# Side-chain changes in a nanobody against Spx

The target is the transcriptional regulator Spx from Bacillales: MLKLYIKPGCTSCRKAKKWLEANGIAFVERNIFTKSLTLSEIMEIFRLTDNGTDDVISMRSRVAKNKIADMNQLSLKELYNFIQENPSILKSPIIHDEKRLMVGYNEHQIRRFIPKSVRLLYLHEAQKII

The binder starts as this nanobody (VHH): EVQLQASGGGLVQPGGSLRLSCAASGIILSDYLVSWYRQAPGKQREVVATIDSDGDTYYQDSVEGRFTISRDMAKNTVYLQMNSLKPEDTAVYFCNASDAEDAALDYWGQGTQVTVSS

The predicted pose of the binder on its target:
């Protein structure tokens, strides 16, 4: 199942959501400001990153930059707890399935989430036109 | 200089009400994603209620229907009206202003204590 993590008011999040809806792709929307992220959610996201914190934490955040600069001694548990307490430091949107992660909206990369069933539907519609 | 001032906490009996205020200087709160967080003793800080720049509101499940976030643009202030208070609501409450797109724009106020006790 595709998961879409969003912040309220995020333009890129609205673009990603509209794209998924327009393509008939099922997803579970997760607003990170209505309920704190669970450790399980954070661990799954990090498992799918290529470069850990660099992929999902915004270095534009002064709070995150300062915390990471002190990180020689920061455990994974401490990092995850910090994210739980400071959801604003996460890049948005975060979209993933069981194997693939996309951070931020990219109109070319989001196409990786088109399932085979949706592609078959497009093929059937094209055949009707002929 | 950006400052957020949270106030309005106090001691109240279960079922009572309080109204928290977050007044800002140095920024216009209506341009930001403004959230109330709370931290109970020995617990992690958690988001409770949020109002975005469009005025849409979002609530944690445990407070929905009891708490109302609102704003007064003329006073550059965001409020949290807390009704039907429970002992579980006892915490230090903090306000935060952040930008959904630019994480460098992220500001925190000092907390105000809310205690719900008979």
């Amino acid at each position: 199942m595709l998961k879409l993590y969003i912040k309220p008011g995020c333009t890129s999040c609205r673009k990603a959501k509209k794209w998924l809806e327009a393509n008939g792709i099922a997803f579970v929307e997760r607003n990170i400001f209505t309920k704190s992220l669970t450790l399980s959610e954070i661990m799954e996201i990090f498992r799918l990153t290529d470069n850990g914190t660099d992929d999902v934490i915004s270095m534009r955040s002064r709070v995150a930059k300062n915390k990471i600069a002190d990180m020689n001694q920061l455990s994974l548990k401490e990092l995850y707890n910090f994210i739980q307490e400071n959801p604003s430091i996460l890049k948005s949107p975060i979209i993933h399935d069981e194997k693939r992660l996309m951070v931020g909206y990219n109109e070319h990369q989001i196409r990786r989430f088109i399932p085979k069933s949706v592609r078959l539907l497009y093929l059937h519609e094209a055949q009707k036109i002929i | 200089e950006v400052q957020l001032q949270a106030s309005g906490g106090g001691l109240v009996q279960p079922g009572g009400s309080l109204r928290l205020s977050c007044a800002a200087s140095g920024i216009i709160l209506s341009d930001y994603l403004v959230s109330w967080y709370r931290q109970a003793p020995g617990k992690q800080r958690e988001v409770v209620a949020t109002i975005d720049s469009d005025g849409d509101t979002y609530y944690q499940d445990s407070v929905e229907g009891r708490f109302t976030i609102s704003r007064d643009m003329a006073k550059n202030t965001v409020y949290l009206q807390m009704n039907s208070l429970k002992p579980e609501d006892t915490a230090v409450y903090f306000c935060n202003a952040s930008d959904a797109e630019d994480a460098a724009l992220d500001y925190w106020g000092q907390g105000t204590q809310v205690t719900v006790s008979s």

All structures and binding effects described here are predicted by computation, and none is measured. Numbering runs sequentially along each chain, without an antibody scheme.

The site has three parts. Spx loops around Pro8 to Thr11 and Phe33 meet the nanobody's binding loops, CDR1, CDR2 and CDR3. Spx Arg60 and Ser61 meet CDR3. The Spx stretch from Asn81 to Ser88 meets the nanobody framework and the end of CDR3. Every change is made in the nanobody, and each variant is built on the running best and compared with it.

## The Spx loops around Pro8 and Phe33

Asp52Gln, in CDR2, is predicted to destabilize the complex. The aspartate rests against Spx Pro8, whereas the glutamine variant cannot be placed reliably. A longer side chain may fit poorly beside the rigid proline ring. The starting design remains the running best.

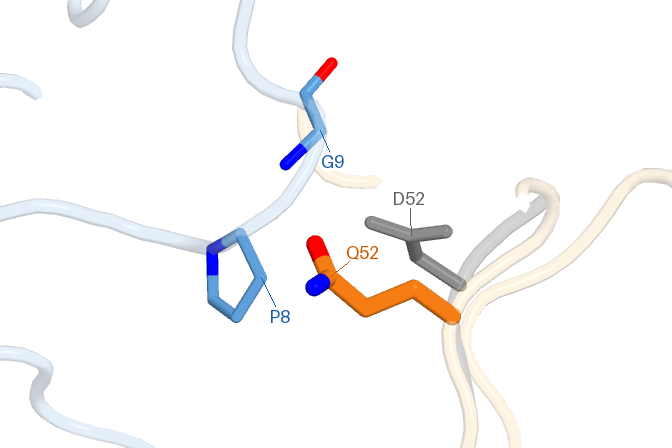
Asp52Gln beside Spx Pro8 and Gly9, with the old side chain gray, the new one orange and target residues blue. Only one of the repeated predictions is pictured each time, with dashes for its possible hydrogen bonds; only those that persist from model to model count as bonds in the text.

Glu101Phe, in CDR3, is predicted to destabilize the complex greatly and is dropped. The glutamate lies against Spx Cys10 and Thr11 and hydrogen-bonds to the Thr11 backbone. The variant's binding geometry is uncertain, but a phenyl ring cannot make that bond, which may explain the loss.

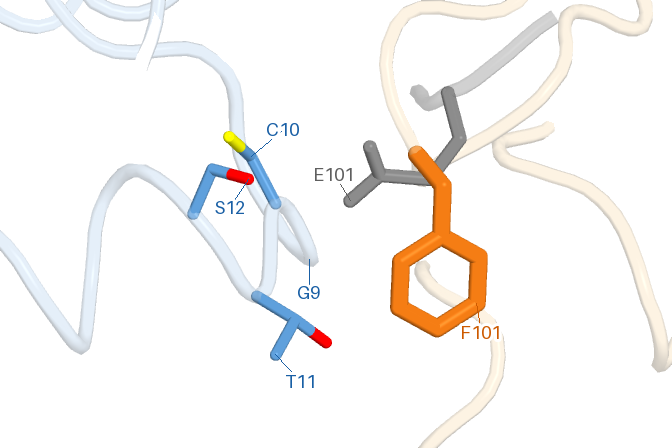
Glu101Phe with Spx Gly9, Cys10, Thr11 and Ser12.

Leu33Ile, in CDR1, is predicted to stabilize the complex and becomes the running best. Both isomers touch Spx Pro8 and Phe33, but isoleucine branches closer to the backbone and may seat the loops differently. Nanobody Thr50 gains a hydrogen bond to the Spx Phe33 backbone, and Glu101 gains another to Spx Thr11, although nanobody Gln44 and Tyr58 lose some contact.

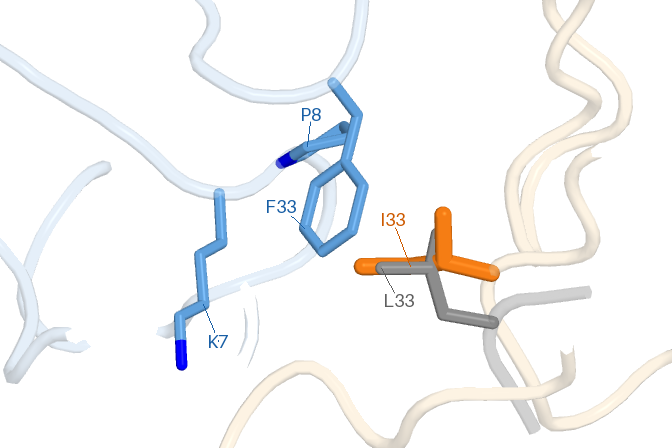
Leu33Ile with Spx Lys7, Pro8 and Phe33.

Together, Tyr32Leu, Val34Thr, Asp52Ser and Ser98Val are predicted to stabilize the complex, and all four are carried forward. CDR1 positions 32 and 34 have no lasting contact with the target before or after. Ser52 keeps the contact with Spx Pro8, while Val98 in CDR3 presses against Spx Phe33 and Ser88, which serine only grazes. This variant alone cannot tell us which change helps.

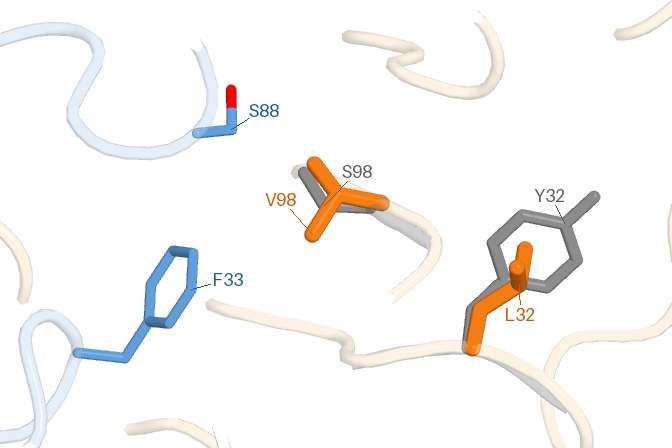
Ser98Val and Tyr32Leu, shown with Spx Phe33 and Ser88.

Combining Ile33Leu, Ser35Val, Glu101Arg and Asp106Met is predicted to destabilize the complex severely, so the set is discarded. No dependable arrangement emerges. The variant removes the acids that hydrogen-bond to Spx Thr11 and Ser88, undoes the helpful isoleucine and adds bulk near Spx Phe33. Any of these could contribute.

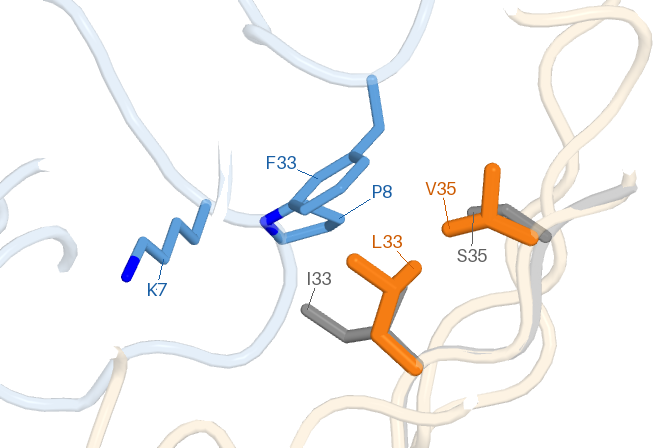
Ile33Leu and Ser35Val laid onto the earlier design's pose, with Spx Lys7, Pro8 and Phe33.

Tyr58Leu, in CDR2, is predicted to destabilize the complex, so tyrosine stays. Its ring spans Spx Pro8 and Thr34, while leucine touches Pro8 and Phe33. A broad, flat side chain may cover these loops better than a branched one.

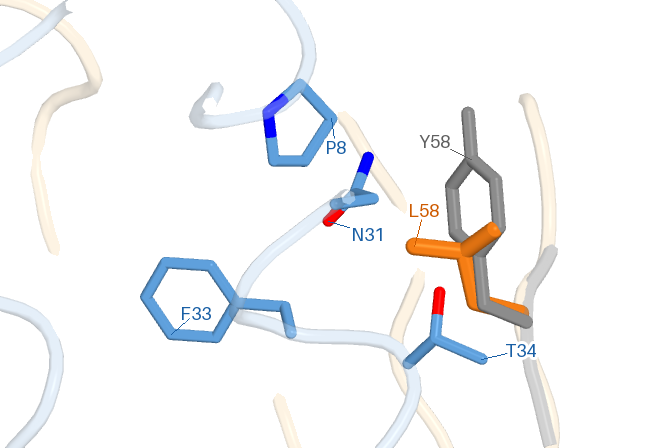
Tyr58Leu with Spx Pro8, Asn31, Phe33 and Thr34.

A variant carrying Ser35Leu, Tyr58Phe, Val98Thr and Asp102Gln is predicted to destabilize the complex and is set aside. Leu35 reaches Spx Phe33, Thr98 loses it, and Phe58 keeps the tyrosine's contacts. Neutral Gln102 gives up the salt bridge to Spx Arg60. That lost charge pair is a plausible cost, though it is not isolated here.

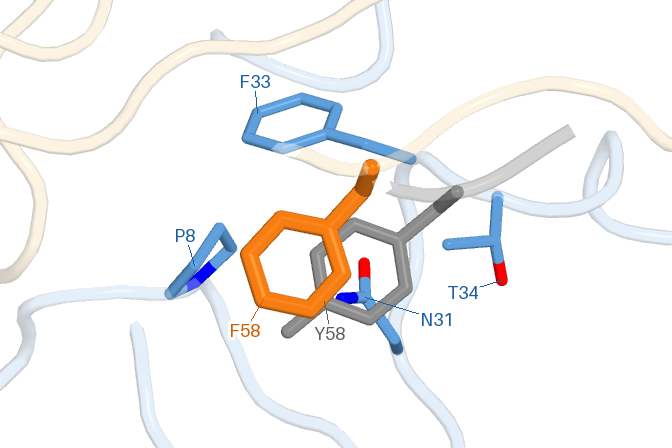
Tyr58Phe with Spx Pro8, Asn31, Phe33 and Thr34.

## CDR3 between Spx Ser88 and Arg60

Asp106Tyr is predicted to destabilize the complex sharply and is not kept. Aspartate hydrogen-bonds to Spx Ser88, and with tyrosine the nanobody has no well-defined placement. A bulky ring is probably a poor substitute for a compact carboxylate accepting a bond from serine.

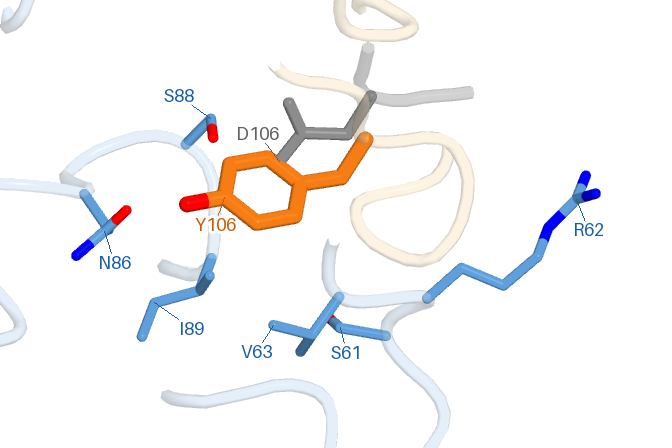
Asp106Tyr amid Spx Ser61, Arg62, Val63, Asn86, Ser88 and Ile89.

The reversion Val98Ser is predicted to stabilize the complex, giving a new running best. Serine again only skims Spx Phe33 and Ser88, but hydrogen bonds appear from the nanobody Ala100 backbone to Spx Ser92 and from Glu101 to the Spx Ser12 backbone, while some contacts elsewhere lapse. The smaller residue may let CDR3 settle better. The earlier four-change gain therefore seems to come from among positions 32, 34 and 52, despite valine's closer packing.

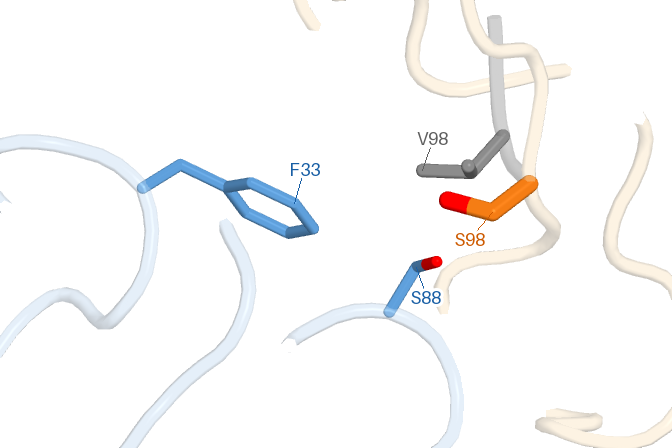
Val98Ser with Spx Phe33 and Ser88.

With Ala104His, the prediction is a destabilized complex, and alanine is retained. Both residues lie against Spx Arg60, but the hydrogen bond from this position's backbone to Spx Ser58 disappears. The larger ring may nudge the loop out of place.

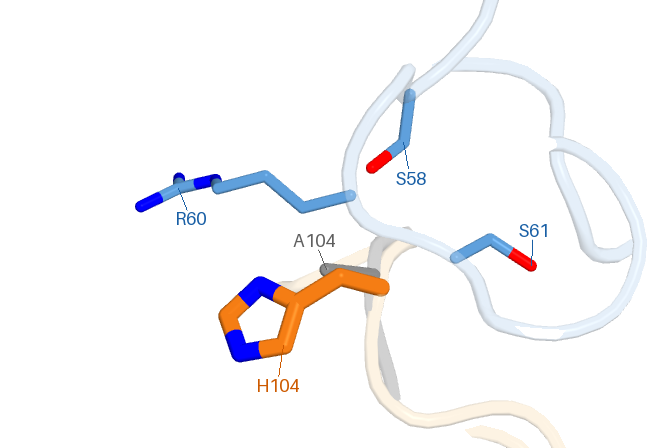
Ala104His with Spx Ser58, Arg60 and Ser61.

Asp99Glu is predicted to destabilize the complex greatly and is rejected. Either acid only brushes Spx Lys7. Nanobody Ala100 loses its bond to Spx Ser92, and Thr50 regains one to the Spx Phe33 backbone. These contacts do not explain so large an effect.

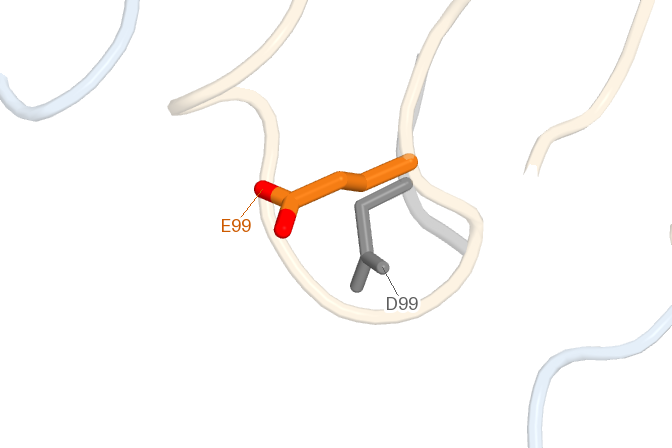
Asp99Glu, with no target residue close enough to be drawn.

## CDR1 and CDR2 near Spx Phe33 and Thr34

Ser35Phe brings a large predicted destabilization, so serine stays. It sits just within reach of Spx Phe33, and the variant yields no trustworthy structure of the complex. There may be too little room for a ring, a reading consistent with the earlier sets containing valine or leucine here.

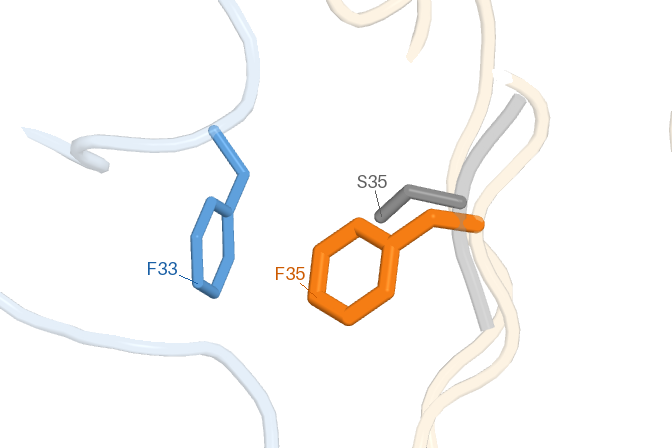
Ser35Phe beside Spx Phe33.

Asp54Glu, Tyr58Trp, Ser98Arg and Asp106Ser are jointly predicted to destabilize the complex severely, and none is kept. In the running best, Asp54 forms a salt bridge with Spx Arg14, Tyr58 touches Spx Pro8, and Asp106 bonds to Spx Ser88. The new contacts are uncertain. Crowding at position 98 and losing the acid at 106 are both possible causes.

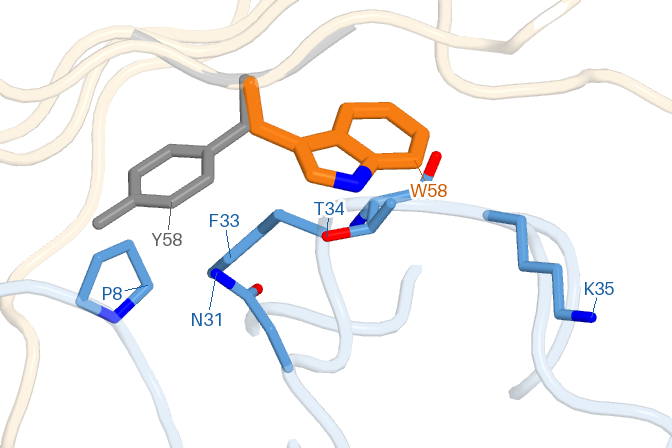
Tyr58Trp laid onto the earlier design's pose, with Spx Pro8, Asn31, Phe33, Thr34 and Lys35.

Tyr59Leu leaves predicted stability essentially unchanged, and the running best keeps tyrosine. Both side chains make only glancing contact with Spx Thr34, suggesting that this CDR2 position contributes little.

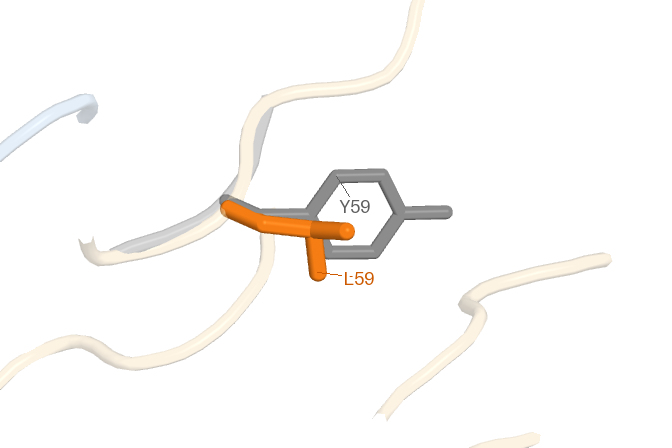
Tyr59Leu, with no Spx residue near enough to show.

## The acidic side chains of CDR3

Asp106Glu is predicted to stabilize the complex and joins the running best. Glutamate preserves the charge and the hydrogen bond to Spx Ser88 while adding one methylene group. Nanobody Gln44 and Thr50 regain bonds to the backbones of Spx Asn81 and Phe33, and Tyr58 again reaches Spx Thr34. Losses include the salt bridge to Spx Arg14. The extra reach may allow the whole nanobody to sit more comfortably.

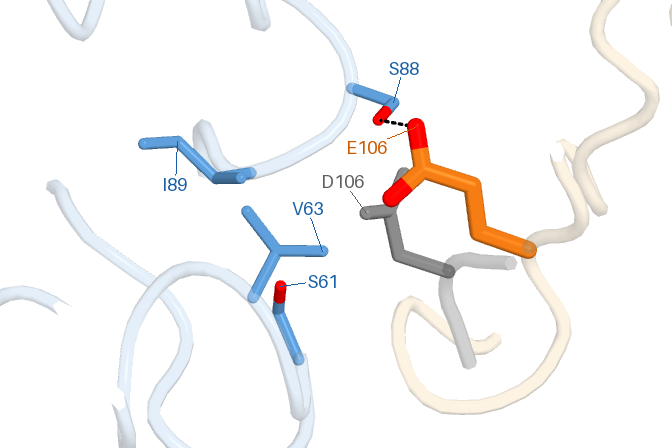
Asp106Glu with Spx Ser61, Val63, Ser88 and Ile89.

Asp102Tyr is predicted to destabilize the complex strongly and is dropped. Tyrosine lies along Spx Arg60 and bonds through its backbone to Spx Ser58, but the salt bridge to Arg60 is gone. As the earlier set containing Gln102 also hints, this arginine appears to need a negatively charged partner.

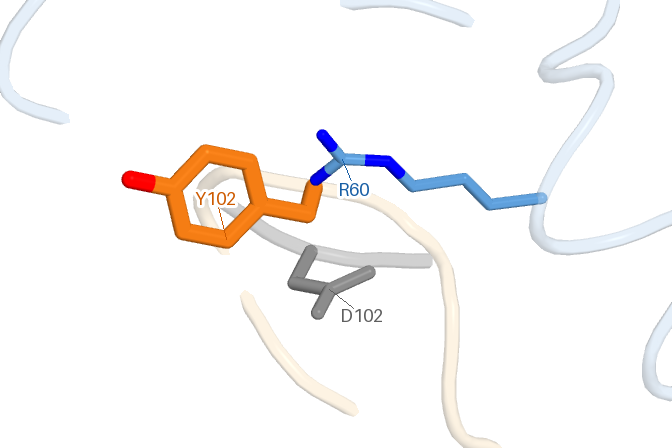
Asp102Tyr beside Spx Arg60.

## The interface as a whole

The best design overall carries Tyr32Leu, Leu33Ile, Val34Thr, Asp52Ser and Asp106Glu, and its complex is predicted to be far more stable than the starting one.

Its sequence is: EVQLQASGGGLVQPGGSLRLSCAASGIILSDLITSWYRQAPGKQREVVATISSDGDTYYQDSVEGRFTISRDMAKNTVYLQMNSLKPEDTAVYFCNASDAEDAALEYWGQGTQVTVSS

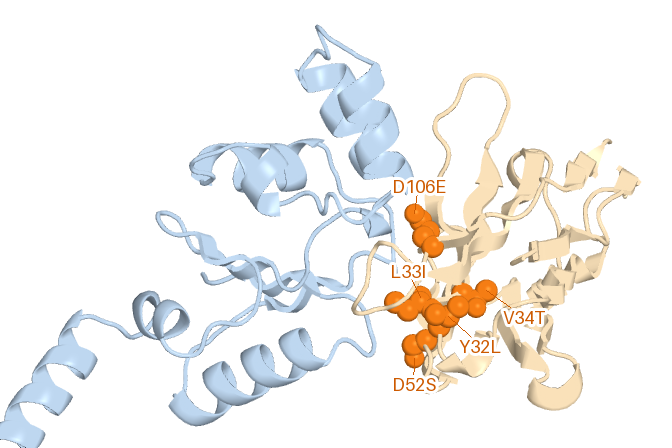
The final complex, with Spx pale blue, the nanobody pale orange and side chains that differ from the start as orange spheres.

The predictions favor an acidic CDR3, with Glu101 bonding to Spx Thr11, Asp102 pairing with Spx Arg60, and Glu106 reaching Spx Ser88. Around Spx Pro8 and Phe33, they favor branched, hydrophobic Ile33 and aromatic Tyr58. Leu32, Thr34 and Ser52 in the nanobody are supported only as a group. Framework residues Tyr37, Gln44 and Arg45 contact the Spx stretch from Asn81 to Pro87, but no variant tests them.

The same predictions argue against replacing the acids at 101, 102 or 106 with aromatic rings, lengthening Asp99, or putting glutamine at 52. They also favor keeping nanobody Ser35, Ser98 and Ala104 small, even where a larger side chain would touch more of the target.